# Reading a nanobody interface on Bgt-4464-2, one mutation at a time

## The two chains

The target is Bgt-4464-2, a protein from *Blumeria graminis* f. sp. *tritici*, the fungus that causes wheat powdery mildew. The sequence used here may be only one domain of it.

Target: MFQLGGMLKHWKDSIPISSRPLDLSSASTFVPELCRASQERIASSYQYYEALLAIHGRWRLCNPLRMTDEDMAHMSTSREICLNVARMVLHTSSEFRIATLLSDWSLTQIPICSLFIIFLETVDLETNGSKEDMLPYLSIAEGFYGRLSVLENEPYKSVLSLTRIIRQILNR

The binder is a nanobody, a single antibody domain that contacts its target mainly through three loops, CDR1, CDR2 and CDR3.

Starting binder: EVQLQASGGGLVQAGGSLRLSCAASRSDFRLGLVGWYRQAPGKQRELVASILRIGITYYPDSVKGRFAISRDNAENTVYLQMNSLKPEDTAVYYCNTIYFGLHQFWGQGTQVTVSS

Both chains are numbered sequentially from their first residue, so the binder's numbers do not follow an antibody numbering scheme. The structures were computed, and every effect reported below rests on how a structure prediction model scored the interface; nothing was measured.

## The site

The target's surface here was mostly helical and mostly greasy. One part was built from M1, L4, M7, L8 and W11, another from A51, A54 and I55, and a third from C113, F116 and I117. Charged residues were set among them: E50, R58 and R60.

In the starting model, the binder's CDR1 contributed L33, which packed on the target's M1 and A54. CDR2 supplied L52 against A51 and I55, I54 against W11, I56 against M7, L8 and W11, and Y58 against Q3 and L4, while R53 formed a salt bridge with E50. In CDR3, I98 lay on R58, Y99 hydrogen-bonded to Q109 and packed on C113, F100 covered E50, Q109, I110 and C113, and L102 sat on C113, F116 and I117. The backbone of G101 hydrogen-bonded to R60.

Each step below was compared with the reference, meaning the best design up to that point. The starting binder was the first reference.

## From CDR1 to the greasy contacts of CDR3

Step 1 changed one CDR1 residue, L33→F. Bottom line on L33→F: much poorer binding, as predicted. In the reference, L33 packed on the target's M1 and A54. With phenylalanine there, the model could no longer place the binder with confidence, so no new contacts can be read. Both side chains are greasy, so the likelier problem was the bulk of the ring. The reference was unchanged.

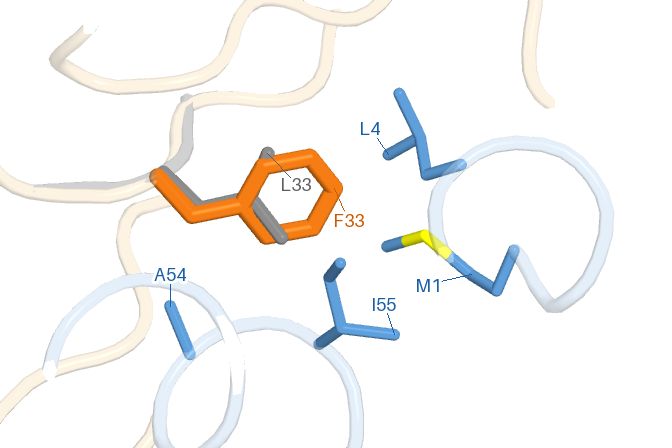
L33→F, laid onto the earlier design's pose, with the old side chain in gray, the new one in orange and the target's M1, L4, A54 and I55 in blue. Each close-up shows one of several predicted models, with close polar atoms joined by dashes; the text goes by what most predictions agree on, which may be fewer bonds.

Step 2 combined S50→M in CDR2 with F100→T in CDR3. This pair, applied to the binder, was predicted to yield a far looser binder of the target. S50 had only grazed the target's L4, whereas F100 had packed on E50, Q109, I110 and C113. No reliable placement came out for the double mutant. Threonine is smaller than phenylalanine and has no aromatic ring, which may have cost much of that packing, but the two mutations were not separated. Neither was kept.

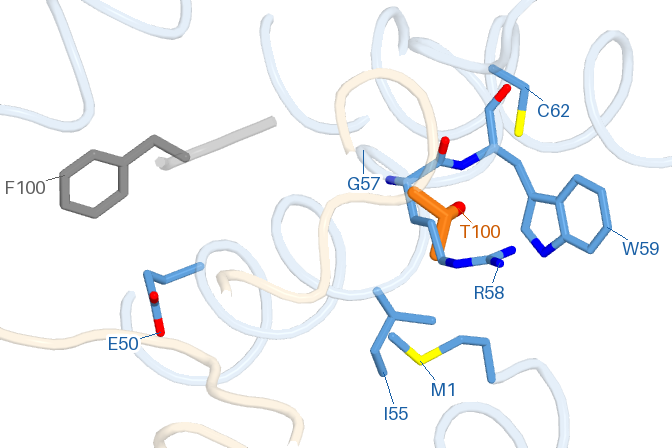
F100→T, laid onto the earlier design's pose, with the target's M1, E50, I55, G57, R58, W59 and C62.

Step 3 was L102→N, also in CDR3. In silico, L102→N was expected to lower affinity for the target by a wide margin. The leucine had packed on the target's C113, F116 and I117, and the model lost its confident pose once asparagine replaced it. A polar amide is a poor match for such greasy neighbors, which probably explains the drop. The starting binder remained the reference.

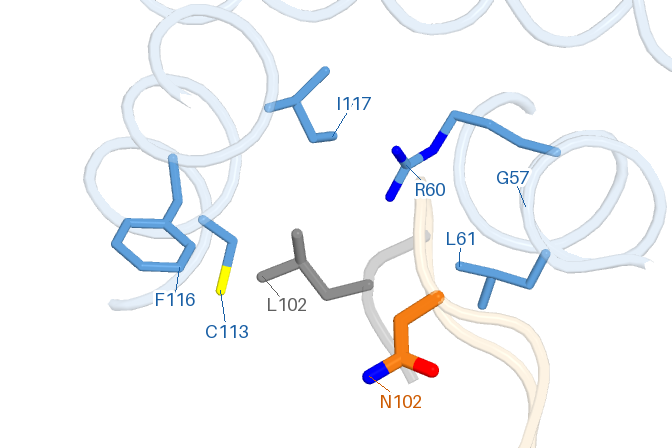
L102→N, laid onto the earlier design's pose, with the target's G57, R60, L61, C113, F116 and I117.

## Around R58 and W11

Step 4 paired T57→M in CDR2 with Q104→E in CDR3. If the pair were tested, it should come out ahead of the reference, according to the prediction. Residue 57 changed little in its contacts: threonine and methionine alike made only slight contact with the target's L4 and M7. At 104, glutamine had been close to R58 and L61 without a firm interaction, and glutamate formed a salt bridge with R58. The hydrogen bond from the binder's Y99 to Q109 disappeared. Opposite charges attract, so the new salt bridge is a plausible source of the gain, though the methionine's share is unknown. Both mutations were carried forward, making this design the new reference.

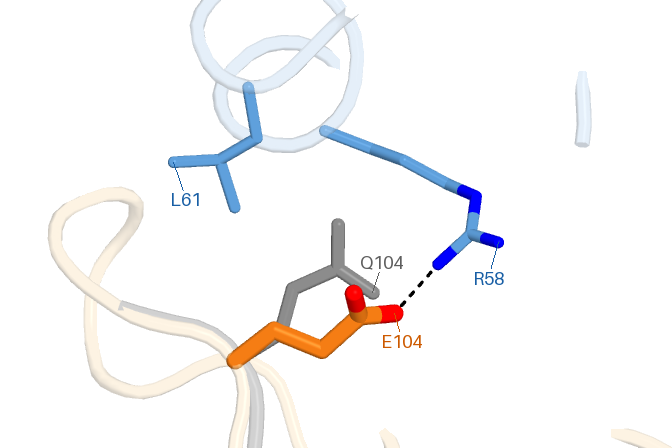
Q104→E, with the target's R58 and L61.

Step 5 joined I54→Y in CDR2 to E104→D in CDR3. Bottom line on I54→Y with E104→D: much poorer predicted binding. I54 had packed on the target's W11, and E104 had held the salt bridge with R58. The double mutant had no trustworthy pose. Aspartate keeps the negative charge but is shorter, and tyrosine is larger than isoleucine and carries a hydroxyl; either change could have hurt, and the result does not say which did. The reference kept I54 and E104.

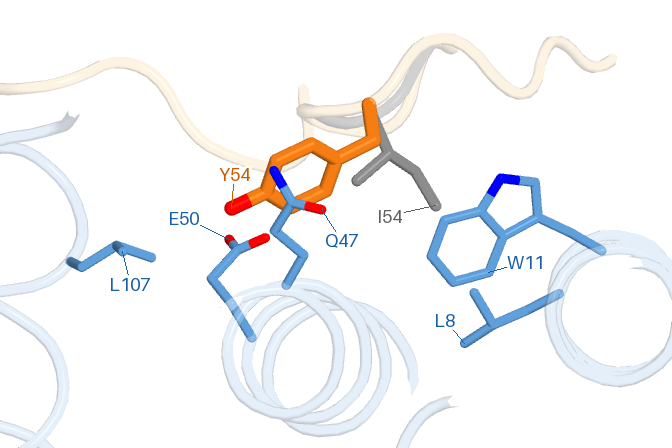
I54→Y, laid onto the earlier design's pose, with the target's L8, W11, Q47, E50 and L107.

Step 6 was I98→S in CDR3. Applied to this binder, I98→S was predicted to yield a tighter binder of the target. The isoleucine had packed on R58, and the serine only brushed against it. Contacts nearby were rearranged: the binder's N96 gained a hydrogen bond to R58, and F100 now reached L53 and A54 while giving up Q109. L102 lost its contact with F116. A small, polar residue may simply suit the space beside a charged arginine better than a greasy, branched one. S98 was carried forward into a new reference.

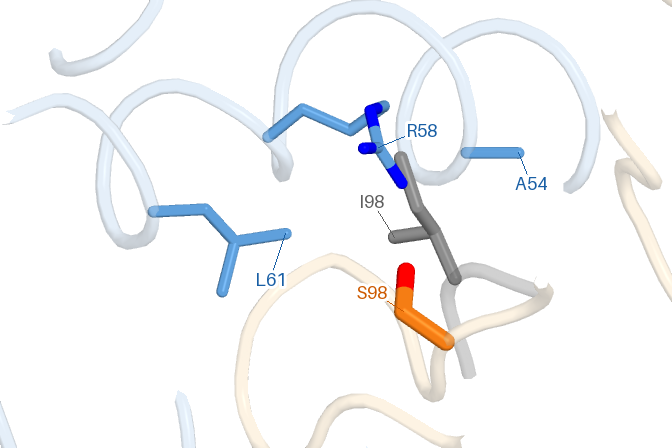
I98→S, with the target's A54, R58 and L61.

## The middle of CDR2

Step 7 was L52→M. In silico, L52→M was expected to lower affinity for the target severely. L52 had packed on the target's A51 and I55, and the methionine variant had no dependable pose. Both side chains are greasy and of similar size, so the available contacts do not explain why the loss was so large. The reference stayed in place.

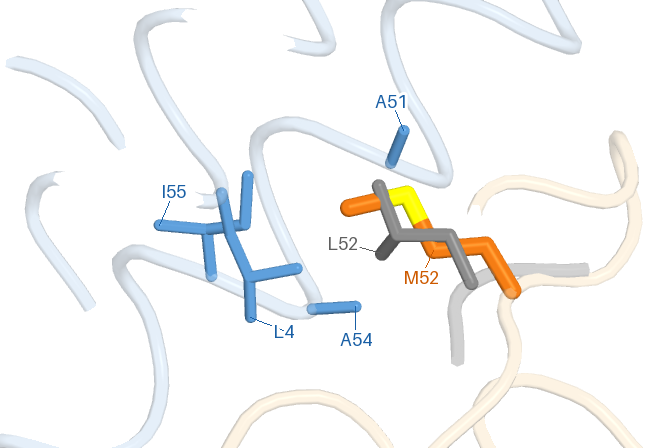
L52→M, with the target's L4, A51, A54 and I55.

Step 8 tried a ring at the same position, L52→F. If L52→F were tested, it should come out far behind the reference, on this prediction. Here the model did give contacts: F52 still packed on A51 and I55 and added A54. The binder's whole pose shifted, however. CDR1 gained contacts, with a backbone-to-backbone hydrogen bond between D28 and the target's W105, and F29 packing on W105 and S106. In exchange, L33 lost A54, Y37 in the framework lost its hydrogen bond to R58, and I56 lost W11. Phenylalanine's extra bulk may have forced the shift. L52 was retained.

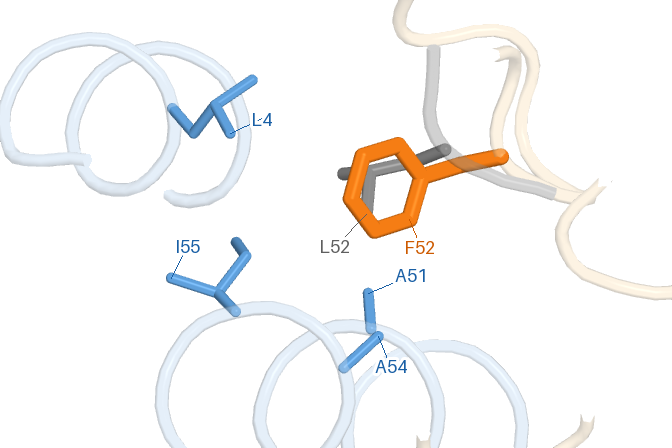
L52→F, with the target's L4, A51, A54 and I55.

## Along CDR3, with a return to CDR2

Step 9 changed two neighbors, G101→L and L102→I. Bottom line on G101→L with L102→I: much poorer binding, by prediction. G101 had lightly touched the target's G57, R60 and L61, and L102 had packed on R60, C113 and I117. Afterwards L101 packed on I117, but I102 only skimmed L61. Y99 regained its hydrogen bond to Q109, while N96 lost its bond to R58 and F100 lost E50 and L53. The new leucine seems to have taken over only part of L102's role, though the pair cannot be split. Neither mutation was kept.

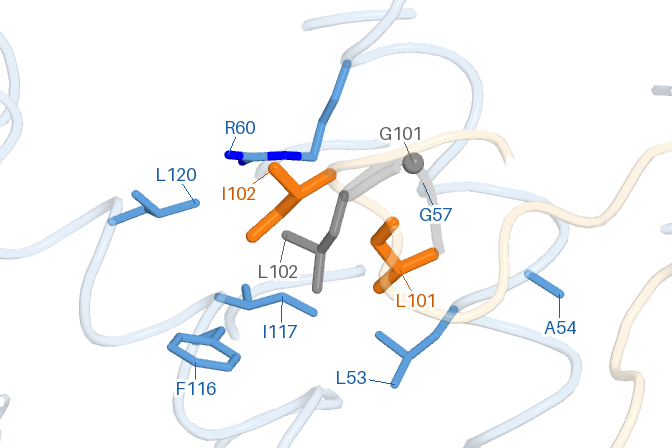
G101→L and L102→I, with the target's L53, A54, G57, R60, F116, I117 and L120.

Step 10 returned to position 98 with S98→M. Applied to this binder, S98→M was predicted to yield a looser binder of the target. The serine had barely met R58, while methionine packed on A54, G57 and R58. More contact at this position did not mean a better design. L52 gained L4, F100 gained Q109 and L102 gained F116, yet N96 lost its hydrogen bond to R58 and F100 lost L53 and A54. The larger side chain probably displaced its neighbors. The reference kept S98.

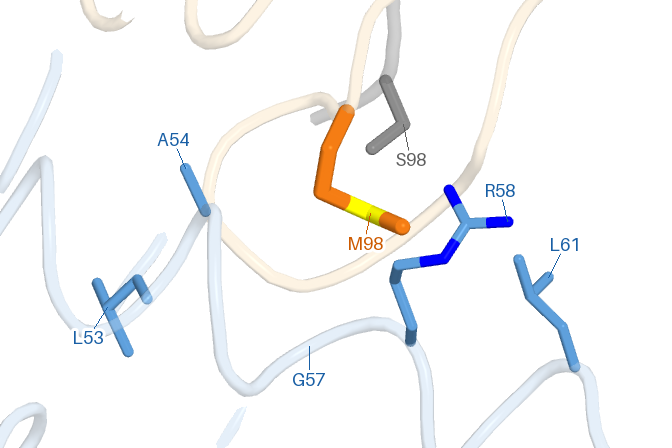
S98→M, with the target's L53, A54, G57, R58 and L61.

Step 11 was F100→L. In silico, F100→L was expected to lower affinity for the target. F100 had packed on E50, L53, A54 and C113, and its backbone had hydrogen-bonded to R60. Leucine kept only L53 and C113. Y99 regained its bond to Q109, but N96 lost R58 and L102 lost R60. Leucine is greasy but smaller than phenylalanine, which may be why it covered less of the target. F100 stayed.

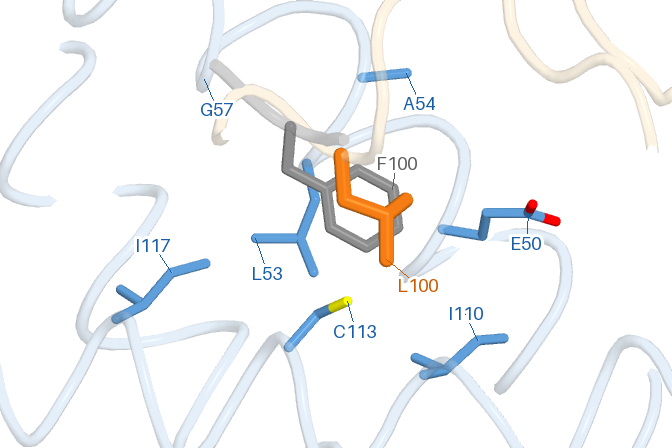
F100→L, with the target's E50, L53, A54, G57, I110, C113 and I117.

Step 12 combined I54→S in CDR2 with F100→G in CDR3. If this pair were tested, it should come out far behind the reference, as modelled. I54 had packed on the target's W11 and Q47, and F100 had made the contacts described in the previous step. The double mutant could not be placed with confidence. Two greasy side chains were lost at once, a likely reason for the drop, but their separate costs are unknown. The reference was not altered.

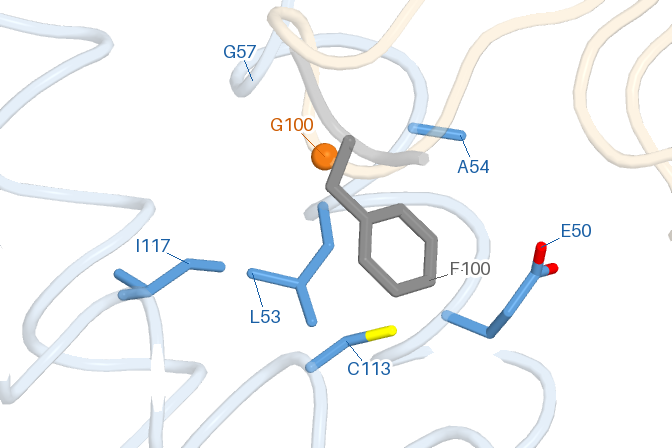
F100→G, laid onto the earlier design's pose, with the target's E50, L53, A54, G57, C113 and I117.

Step 13 was S98→G. Bottom line on S98→G: much poorer binding, again by prediction. Glycine stayed as lightly in touch with R58 as serine had been, and the only listed loss was L102's packing on R60. That is too little to account for so large a drop. Serine remained at 98.

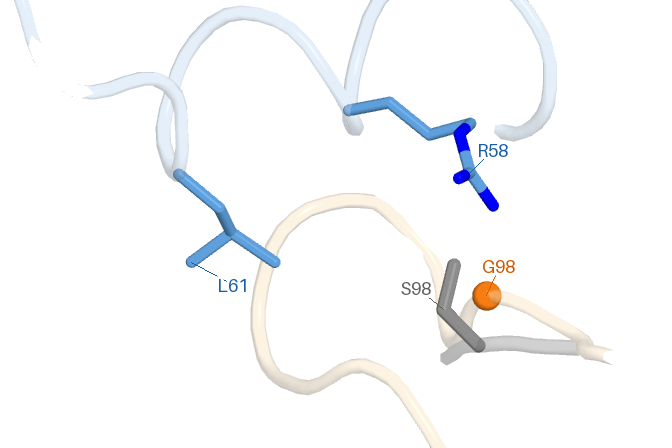
S98→G, with the target's R58 and L61.

Step 14 was G101→Y. Applied to this binder, G101→Y was predicted to yield a far looser binder of the target. The glycine had made only slight contact, and the tyrosine packed on G57, R58, R60 and I117. Meanwhile Y37 and N96 both lost their hydrogen bonds to R58, and F100 lost A54. A large side chain in place of none probably disturbed its surroundings. G101 was kept.

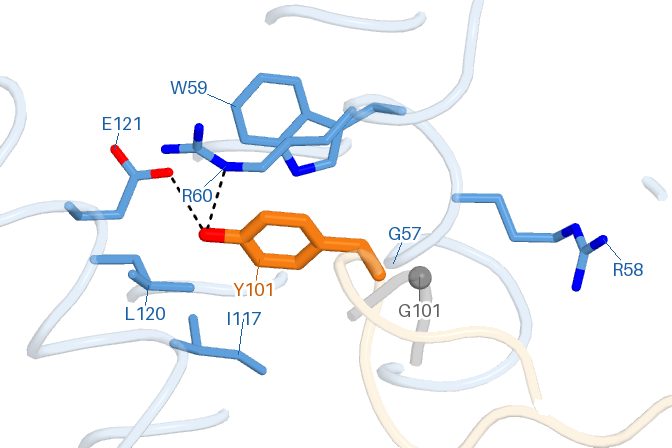
G101→Y, with the target's G57, R58, W59, R60, I117, L120 and E121.

Step 15 paired G101→T with L102→W. In silico, the two together were expected to lower affinity for the target by a large amount. T101 made no steady contact, and W102 packed on G57, R60 and I117 but gave up C113. Y99 gained E50, while N96 lost R58 and F100 lost E50 and L53. Tryptophan's size may have contributed, though the threonine cannot be ruled out. The reference again stood.

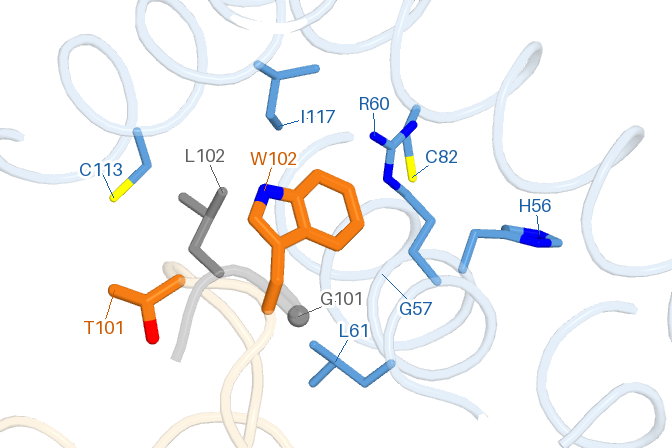
G101→T and L102→W, with the target's H56, G57, R60, L61, C82, C113 and I117.

## The final design

The best design overall was therefore the one reached at step 6, which carries T57→M, Q104→E and I98→S. It was predicted to bind far better than the starting binder.

Final binder: EVQLQASGGGLVQAGGSLRLSCAASRSDFRLGLVGWYRQAPGKQRELVASILRIGIMYYPDSVKGRFAISRDNAENTVYLQMNSLKPEDTAVYYCNTSYFGLHEFWGQGTQVTVSS

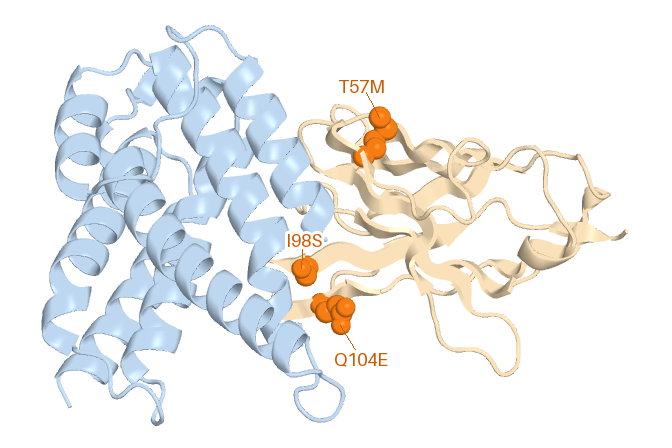
The whole final complex, with the target in pale blue, the binder in pale orange and the side chains that differ from the start as orange spheres.

## What this target wants from a binder

The predictions favor greasy side chains of particular shapes on the target's greasy helices. Leucine was favored at 33 and 52: phenylalanine did badly at both, and methionine did badly at 52. Leucine was also favored at 102, where asparagine alone was costly; isoleucine and tryptophan did poorly too, but only alongside changes at 101. Phenylalanine was favored at 100, since leucine alone was worse, while threonine and glycine were tried only in losing pairs. Isoleucine at 54 suits W11, although both of its replacements came with a second mutation.

Around R58, the predictions favor glutamate at 104, with some doubt because it arrived together with M57. They favor serine at 98 over isoleucine, methionine and glycine, so a small polar side chain seems best there. Glycine was favored at 101: tyrosine alone was far worse, and leucine and threonine failed in pairs.

R53, I56 and Y58 were never varied; their contacts with E50, the M7, L8 and W11 patch, and Q3 and L4 are reasons to keep them, not proof that they matter. What the predictions advise against is a polar side chain at 102, extra bulk at 33, 98 or 101, and judging a mutation by its own new contacts without checking what its neighbors lost.